# A helical minibinder against an ArsR-family regulator

The chemical problem at this site is a mixed surface. Helices rich in leucine, isoleucine, methionine and phenylalanine offer nonpolar area to cover, but glutamates and lysines lie among and around them. A binder has to bury the nonpolar side chains without stranding the charged ones away from water or a partner.

The target is an ArsR-family regulatory protein from Methanolobus halotolerans, possibly a single domain of it. The binder has 79 residues and three helices. All structures and changes in binding described here are computed, and none has been confirmed by measurement.

Target sequence: MLQLKPGGETLKNKSLMEVLFESEVRTESLILLKEKSKDMRTLSTQLGVQEQTLSPHLKLLQDYHLIGNHSDTYELTTIGMLLVEKFASLIDILDKAESRETMQVIQVTAKCLLQE

Starting binder sequence: SASRSERKEELIREAKRLLREGIRRFLERFEEALDGSPEEARKAGRRLFYAIRFYQATVEFMKESDDEELLELLVNLLQ

In silico complex, binder last:
Amino acid sequence: MLQLKPGGETLKNKSLMEVLFESEVRTESLILLKEKSKDMRTLSTQLGVQEQTLSPHLKLLQDYHLIGNHSDTYELTTIGMLLVEKFASLIDILDKAESRETMQVIQVTAKCLLQE
Amino acid sequence: SASRSERKEELIREAKRLLREGIRRFLERFEEALDGSPEEARKAGRRLFYAIRFYQATVEFMKESDDEELLELLVNLLQ
């Protein structure tokens, strides 16, 4: 799997973290697919985005093996489900993450992790 | 077993290295966003928070798992 992208250094512009968290469209797609498999139209409607906007995000999730596409229906893979189960509750926790104090704690925590 | 324990520790070290690289990028983006609108700062802070929690959960999961093939897959995905 690590070697799955020969020459991928030119095509691999994003880490897994960036794939998961750099786009709210991608993060929310994963959460919605935890509920059940869905086709493109259903996802597009629930996310409030056009299919043309959604399509490249789903392809990126598929390229990273987080979702599969079977008969135009998308579903989480085993690893996709594992990741979503671990992090789905985080969205509910952040209703107060907007405060300056919370952001400073987040920043300090990141700096501490980087020093380890 | 001792060989498996050594491989697991190696995979955890590599995962931590890769996860820290990701956190550094999200931290830089957050710090840059502080000079922008409050909305952009909030978005960058949420993303950084997710990255931090992802680091913590991934490392915890790897320490508790005995499934070496799954650990290899996770490290591959983190690249």
């Amino acid at each position: 799997m690590l070697q799955l992208k020969p020459g991928g250094e030119t095509l691999k512009n994003k880490s897994l973290m960036e794939v998961l968290f750099e786009s709210e469209v991608r993060t929310e797609s994963l959460i919605l697919l935890k509920e059940k498999s869905k086709d493109m139209r259903t996802l597009s409607t629930q996310l409030g985005v056009q299919e043309q906007t959604l399509s490249p995000h789903l392809k990126l999730l598929q390229d990273y093996h987080l979702i599969g596409n079977h008969s135009d229906t998308y579903e989480l893979t085993t690893i996709g489900m594992l990741l979503v189960e671990k992090f789905a509750s985080l969205i509910d926790i952040l209703d107060k993450a907007e405060s300056r104090e919370t952001m400073q704690v987040i920043q300090v925590t990141a700096k501490c992790l980087l020093q380890e | 077993s001792a060989s498996r324990s050594e491989r697991k520790e190696e995979l955890i070290r590599e995962a931590k290295r890769l996860l820290r690289e990701g956190i550094r990028r999200f931290l830089e983006r957050f710090e840059e966003a502080l000079d922008g609108s409050p909305e952009e700062a909030r978005k960058a802070g949420r993303r950084l928070f997710y990255a931090i929690r992802f680091y913590q959960a991934t490392v915890e999961f790897m320490k508790e798992s005995d499934d070496e093939e799954l650990l290899e897959l996770l490290v591959n995905l983190l690249q």

Each variant is built on the current lead, the best design up to that point, and compared with it. Substitutions are always in the binder.

## The acidic rim and the nonpolar centre

For R25K, the predicted direction of binding is upward. Binder position 25, on helix 1, forms a salt bridge with target E18 whether it is arginine or lysine. A positive charge suits this acidic spot, but the contacts do not explain the preference for lysine. R25K enters the lead.

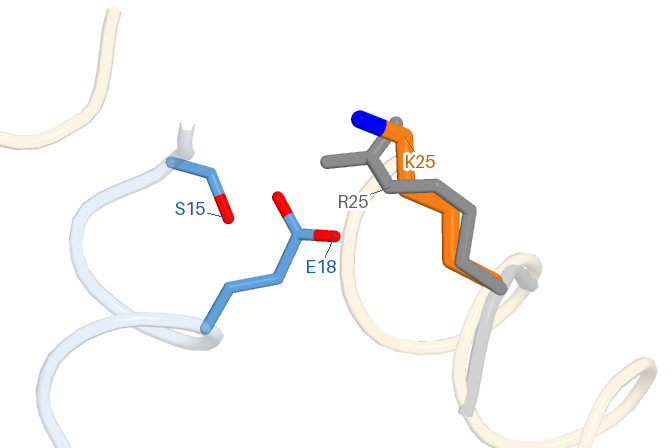
R25K beside target S15 and E18, with the old side chain in gray, the new one in orange and target residues in blue. Here and below, any dashes link polar atoms that lie close in one sampled model; the text goes by what most predictions agree on, which may be fewer bonds.

The computed binding outlook for R46H/Y50Q is likely neutral. On helix 2, H46 gives up the arginine's contact with target L94 and its salt bridge to target E98, and hydrogen-bonds to the L94 backbone instead. Q50 keeps the tyrosine's contact with target F21 but no longer reaches I91 or L94. The new hydrogen bond may offset some of these losses, though the pair cannot be separated. The lead stays as it is.

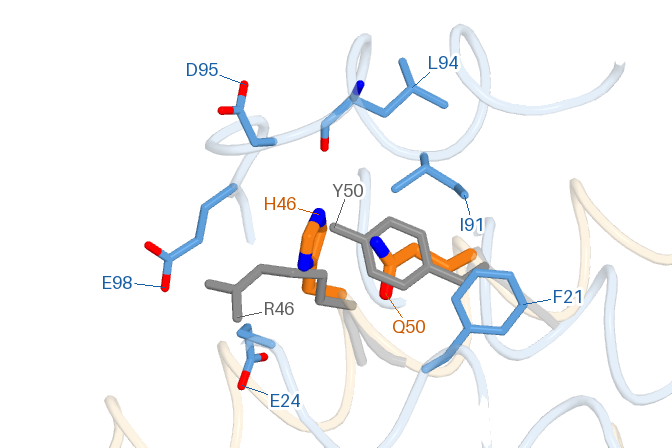
R46H/Y50Q with target F21, E24, I91, L94, D95 and E98.

With F54H/L73R applied, binding is predicted to be reduced. Binder F54, on helix 2, sits in a nonpolar pocket formed by target L16, M17, L20, F21 and L83. Histidine loses L16 and L83 while picking up F87, and a smaller, more polar ring probably suits the pocket less well. On helix 3, R73 only grazes target I79, where the leucine had no steady contact. Binder K25 also loses its salt bridge. Neither substitution is kept.

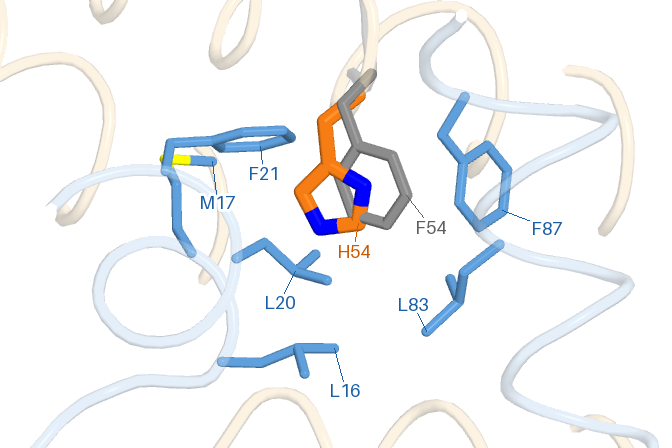
F54H among target L16, M17, L20, F21, L83 and F87.

In the F26V/K43T variant, the binder's modelled hold on the target is far weaker. Binder F26, on helix 1, spreads over target M17, E18, F21 and E22, whereas K43, on helix 2, lies at the fringe of target E24. The variant has no reliably predicted placement, so its contacts are unknown. Loss of the broad aromatic face is the likelier cause, although both new residues are β-branched and less favourable in a helix. The pair is dropped.

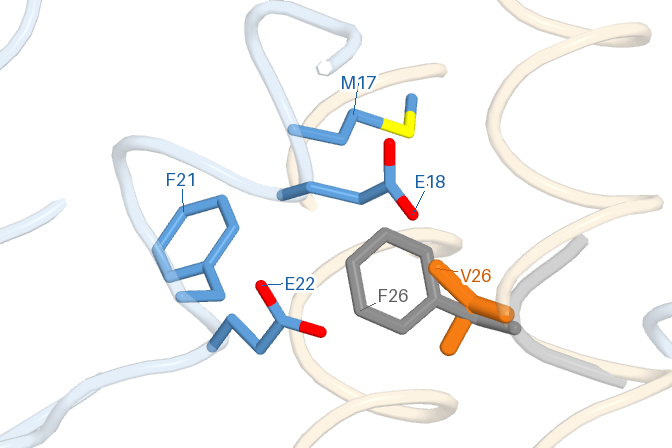
F26V with target M17, E18, F21 and E22.

For L19R/R29E, predicted binding moves sharply downward. Both positions are on helix 1, where L19 rests against target M17 and R29 forms salt bridges with target E18 and E22. No dependable complex emerges for the variant. Glutamate at 29 would face two like charges, and arginine at 19 would bring a charge to a nonpolar contact, so either could be responsible. The lead is unchanged.

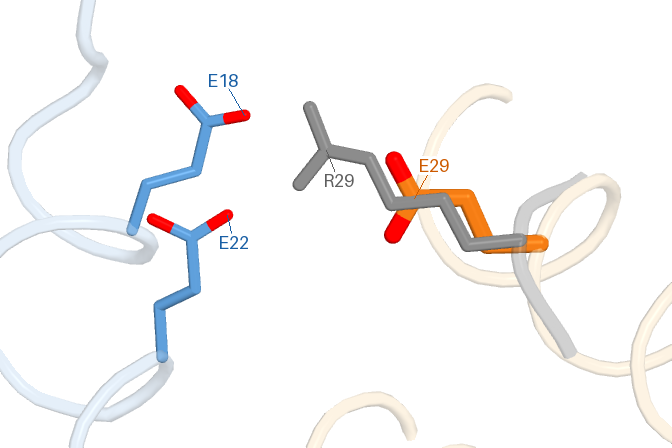
R29E with target E18 and E22.

## Helix 3 and the edge near target K86

R17E/L77A has a positive computed outlook for binding. Binder position 17, on helix 1, has no steady target contact with either side chain. On helix 3, L77 lies against target I79, while alanine only skims I79 and L16. Binder F54 gains a contact with target K86. A smaller residue at 77 may let the binder settle differently, but the contacts give no clear explanation. Both substitutions are carried forward.

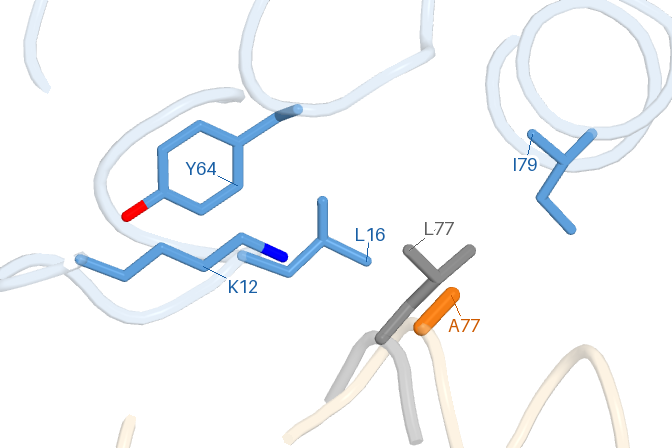
L77A near target K12, L16, Y64 and I79.

With F61E/Q79R in place, binding is expected to be enhanced. Binder F61, on helix 2, lies against target L82 and K86, and glutamate exchanges those contacts for a salt bridge with K86. Binder T58 now also meets K86, and binder L74 covers L82. Pairing the lysine's charge while other residues supply the nonpolar contact plausibly suits this edge. The binder's terminal residue 79 has no steady contact before or after, but a contribution from it cannot be excluded. Both join the lead.

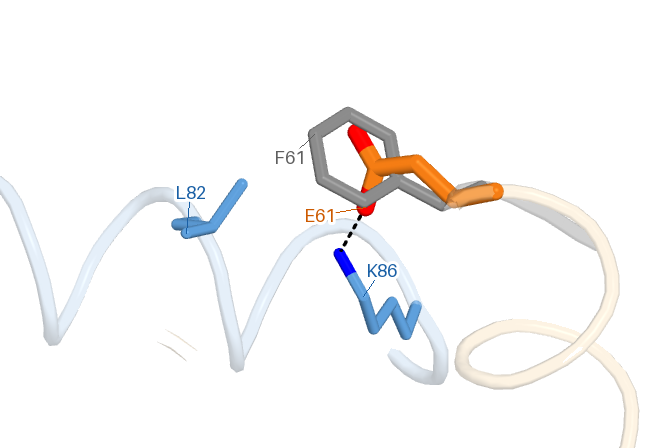
F61E beside target L82 and K86.

## Contacts around target M17, E98 and L16

In the L19I/R42K variant, the predicted hold on the target is essentially unchanged. Isoleucine at 19 keeps the leucine's contact with target M17, as might be expected of a similar nonpolar side chain. On helix 2, K42 lacks the arginine's salt bridge to target E98, but still touches that residue and reaches M103. Small gains and losses elsewhere appear to balance. The lead is retained.

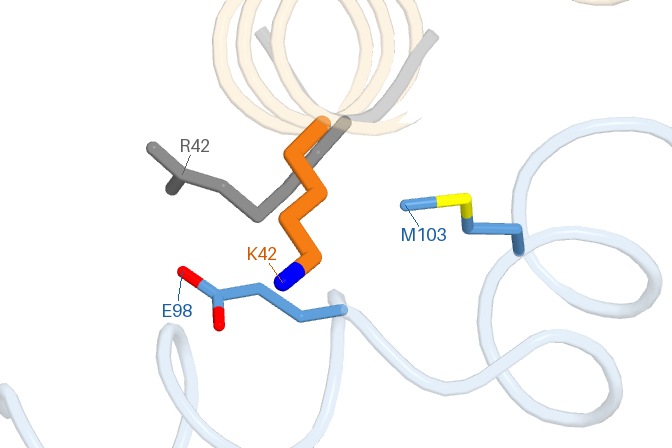
R42K with target E98 and M103.

For R53Y/F54K, the computed direction of binding is steeply downward. In the lead, binder R53 lies along target L90, and F54 contacts target M17, L20, F21, L83 and K86. The variant cannot be placed on the target with confidence. Lysine at 54 would put a charge in a largely nonpolar pocket, which is the most plausible cause, though the tyrosine may contribute. Both are discarded.

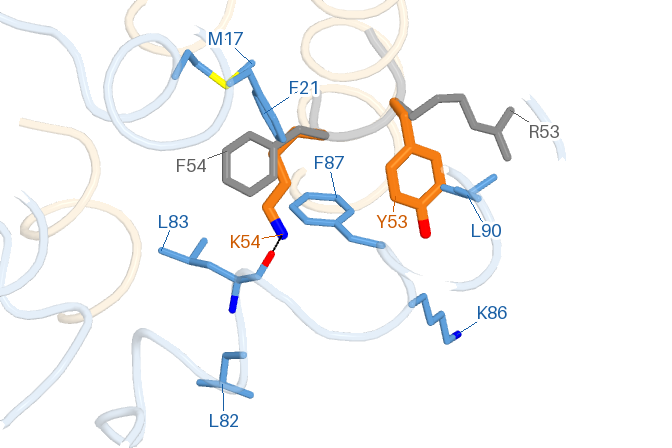
R53Y/F54K with target M17, F21, L82, L83, K86, F87 and L90.

The predicted binding outlook for R42K alone is likely neutral. The salt bridge to target E98 again disappears, and this time the lysine only brushes that residue. With no second substitution to compensate, the result suggests that this ion pair adds little. The lead keeps R42.

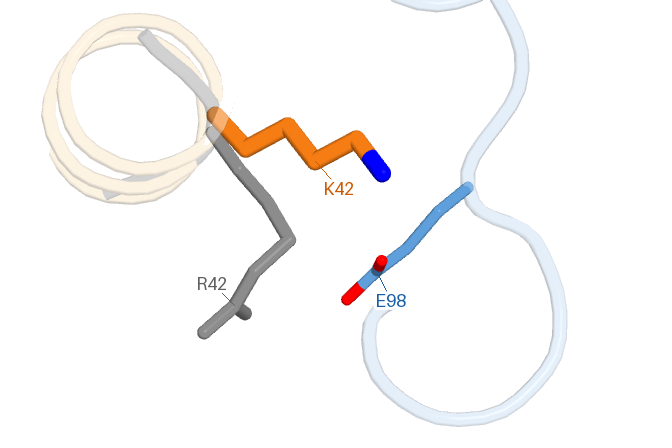
R42K beside target E98.

With L78V applied, modelled binding is maintained. Either side chain at this helix 3 position makes only glancing contact with target L16, so shortening it probably removes little buried surface. Binder F54 gains a contact with L16 without an evident benefit. The substitution is not adopted.

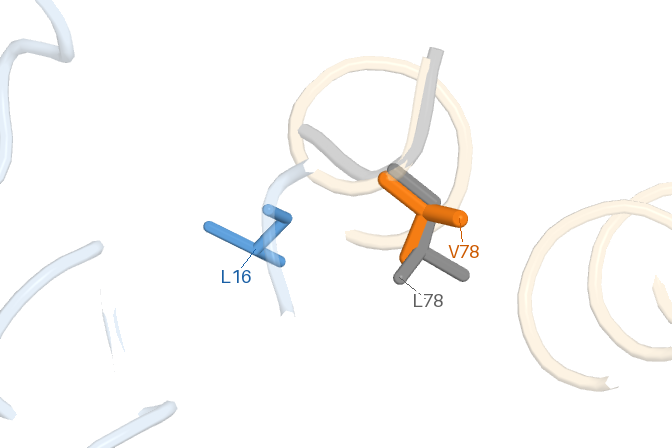
L78V near target L16.

## The target's C-terminal end and the flanks of the centre

In the Y55H/A57W variant, the binder's predicted hold is much weaker. On helix 2, histidine keeps Y55's contact with target L113 but loses its hydrogen bond to target E116. Tryptophan at 57 touches target K86, as the alanine does, and extends to L90. Elsewhere, binder R20 loses its hydrogen bond to the L113 backbone and its close contact with E116, and binder Y50 leaves target T27. The bulky indole may shift the binder, or the lost tyrosine may loosen this end of the interface. Neither is kept.

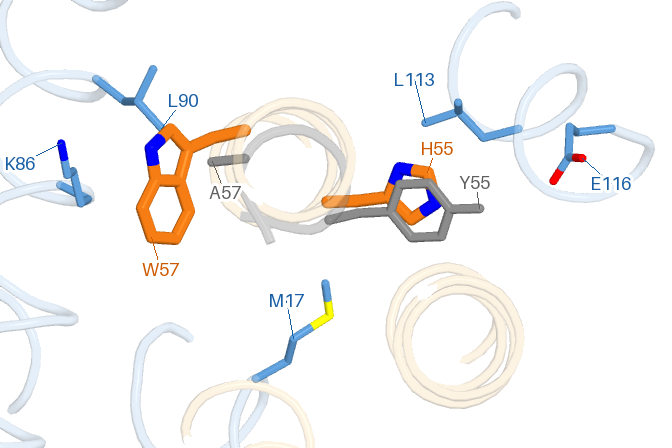
Y55H/A57W with target M17, K86, L90, L113 and E116.

For R20E/A51E, predicted binding falls steeply. Binder R20, on helix 1, hydrogen-bonds to the backbone of target L113, lies against L114 and E116, and forms a salt bridge with E116. Binder A51, on helix 2, sits against target M17. The variant's position on the target is too uncertain to show contacts. Glutamate at 20 would probably repel E116, while at 51 it would crowd a charge into a small nonpolar space. The lead stands.

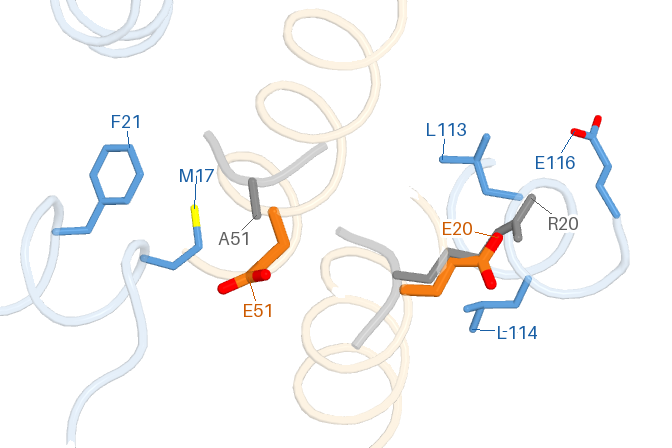
R20E/A51E with target M17, F21, L113, L114 and E116.

F26L/K43E has a negative computed binding outlook. Leucine at 26 loses target M17 and E18 and only grazes F21 and E22, while E43 brings a like charge close to target E24. Binder R29 and R42 lose salt bridges, although R46 gains one with E24. Both variants that shrink F26 are predicted to bind worse, which suggests that its ring matters, but both also remove K43. This pair is set aside.

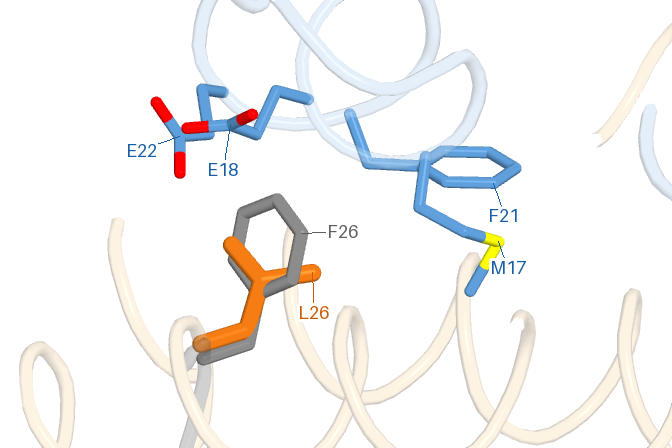
F26L with target M17, E18, F21 and E22.

With K16R/R20I applied, binding is expected to be about the same. Isoleucine at 20 retains only a nonpolar contact with target L113, giving up the arginine's hydrogen bond and salt bridge. One helical turn away, binder R16 forms a salt bridge with target E116, which K16 scarcely reaches. The charge pairing seems to pass from one position to the other, so R20 is replaceable in this setting. The lead does not change.

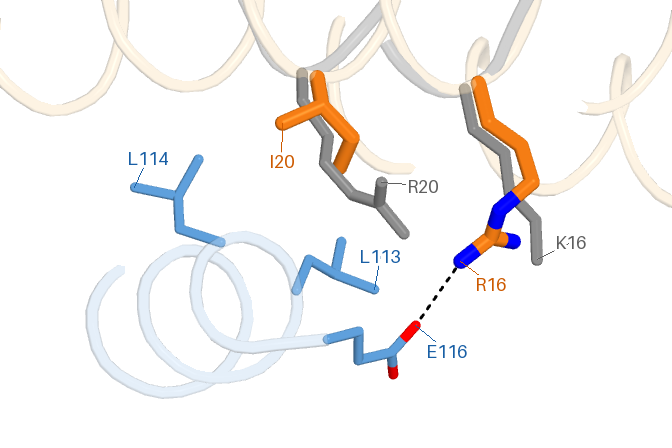
K16R/R20I with target L113, L114 and E116.

In the G22L/L74F variant, the modelled hold on the target is far weaker. Binder G22, on helix 1, lies just within reach of target M17, and L74, on helix 3, contacts target L82. No trustworthy bound arrangement is predicted. Both substitutions add bulk, which could obstruct the target or disturb the binder's own helical packing. Both are left out.

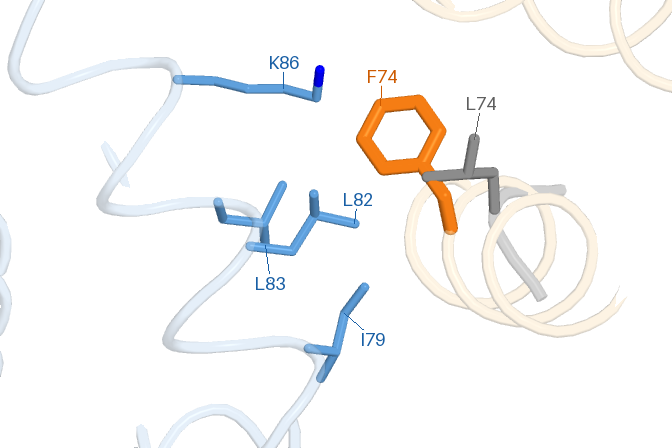
L74F with target I79, L82, L83 and K86.

## The middle of helix 2

For F49A, the predicted direction of binding is upward. Binder F49 contacts target L90, L94 and I106, and alanine keeps L94 and I106 despite its size. Binder Y50 now reaches target I31 and R53 reaches target F87, while binder L27 and A51 lose contact with target Q107 and M17, respectively. Removing the ring may let helix 2 seat more closely. F49A is carried into the lead.

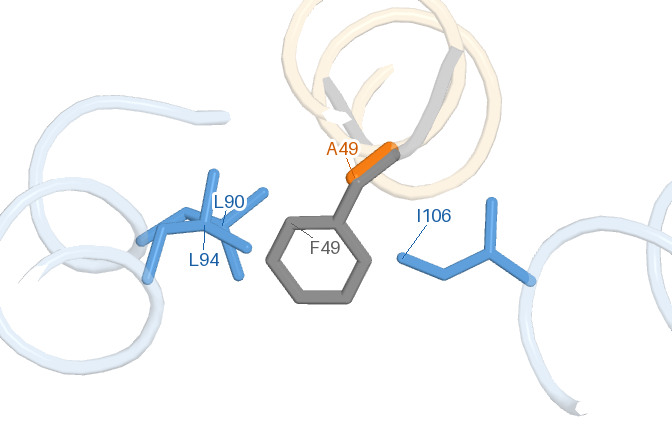
F49A with target L90, L94 and I106.

The computed binding outlook for I52M/A57S is likely neutral. Methionine at 52 keeps target T109, A110 and L113 but loses I106. Serine at 57 stays against target K86 and adds a hydrogen bond to its backbone. With gains and losses elsewhere too, the changes appear to cancel, and a small polar residue seems acceptable at 57. Neither is adopted.

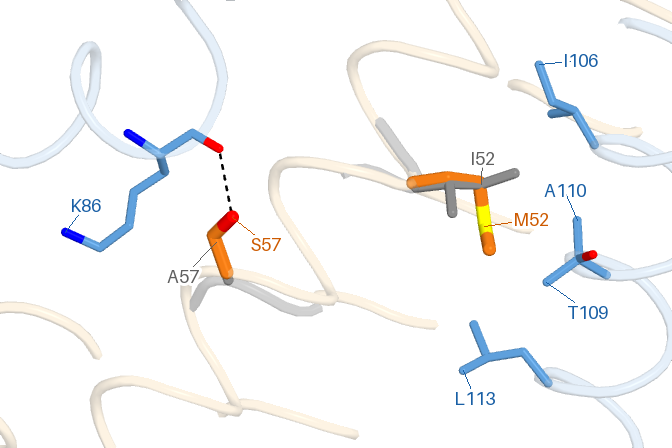
I52M/A57S with target K86, I106, T109, A110 and L113.

With F54N applied, predicted binding is greatly reduced. Asparagine still touches target M17 and F21 but loses L20, L83 and K86, and binder Y50 loses target T27 and I31. New contacts from binder R47 and L74 evidently do not compensate. This single substitution isolates position 54 and suggests that a short polar amide cannot fill the pocket, in line with the histidine and lysine variants. The lead keeps F54.

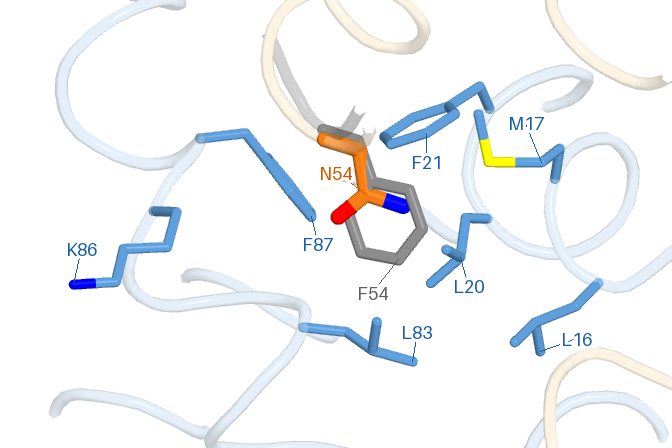
F54N among target L16, M17, L20, F21, L83, K86 and F87.

## The interface as a whole

The best design overall is the F49A lead, which carries R17E/R25K/F49A/F61E/L77A/Q79R. It is predicted to bind far better than the starting design, and its interface is modelled with confidence.

Final binder sequence: SASRSERKEELIREAKELLREGIRKFLERFEEALDGSPEEARKAGRRLAYAIRFYQATVEEMKESDDEELLELLVNALR

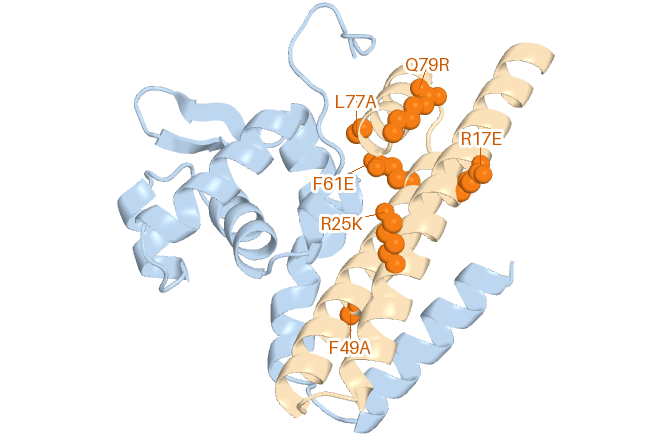
The whole final complex, with the target in pale blue, the binder in pale orange and side chains that differ from the start as orange spheres.

The predictions favour a nonpolar centre built around binder F54, whose ring fills the pocket of target M17, L20, F21 and L83. Binder F26 appears to need similar aromatic breadth, though that evidence comes from paired substitutions. Aliphatic residues at binder positions 23, 27, 48 and 52 cover the target helix around A110. Alanine is preferred to phenylalanine at 49, and small side chains look safest at 22, 51 and 57. Binder Y50 makes broad contact in the final model, although glutamine was tolerated there alongside R46H in an earlier lead.

At the rim, the predictions favour complementary charge: binder K25 and R29 toward target E18, a basic residue at 43 or 47 near target E24, arginine at 16 or 20 toward target E116, and glutamate at 61 toward target K86. The salt bridge from binder R42 seems dispensable. The changes to avoid are polar or charged residues at 54 and, with less certainty about each individual substitution, acidic residues facing the target's glutamates, charges against target M17 and added bulk where the helices approach closely.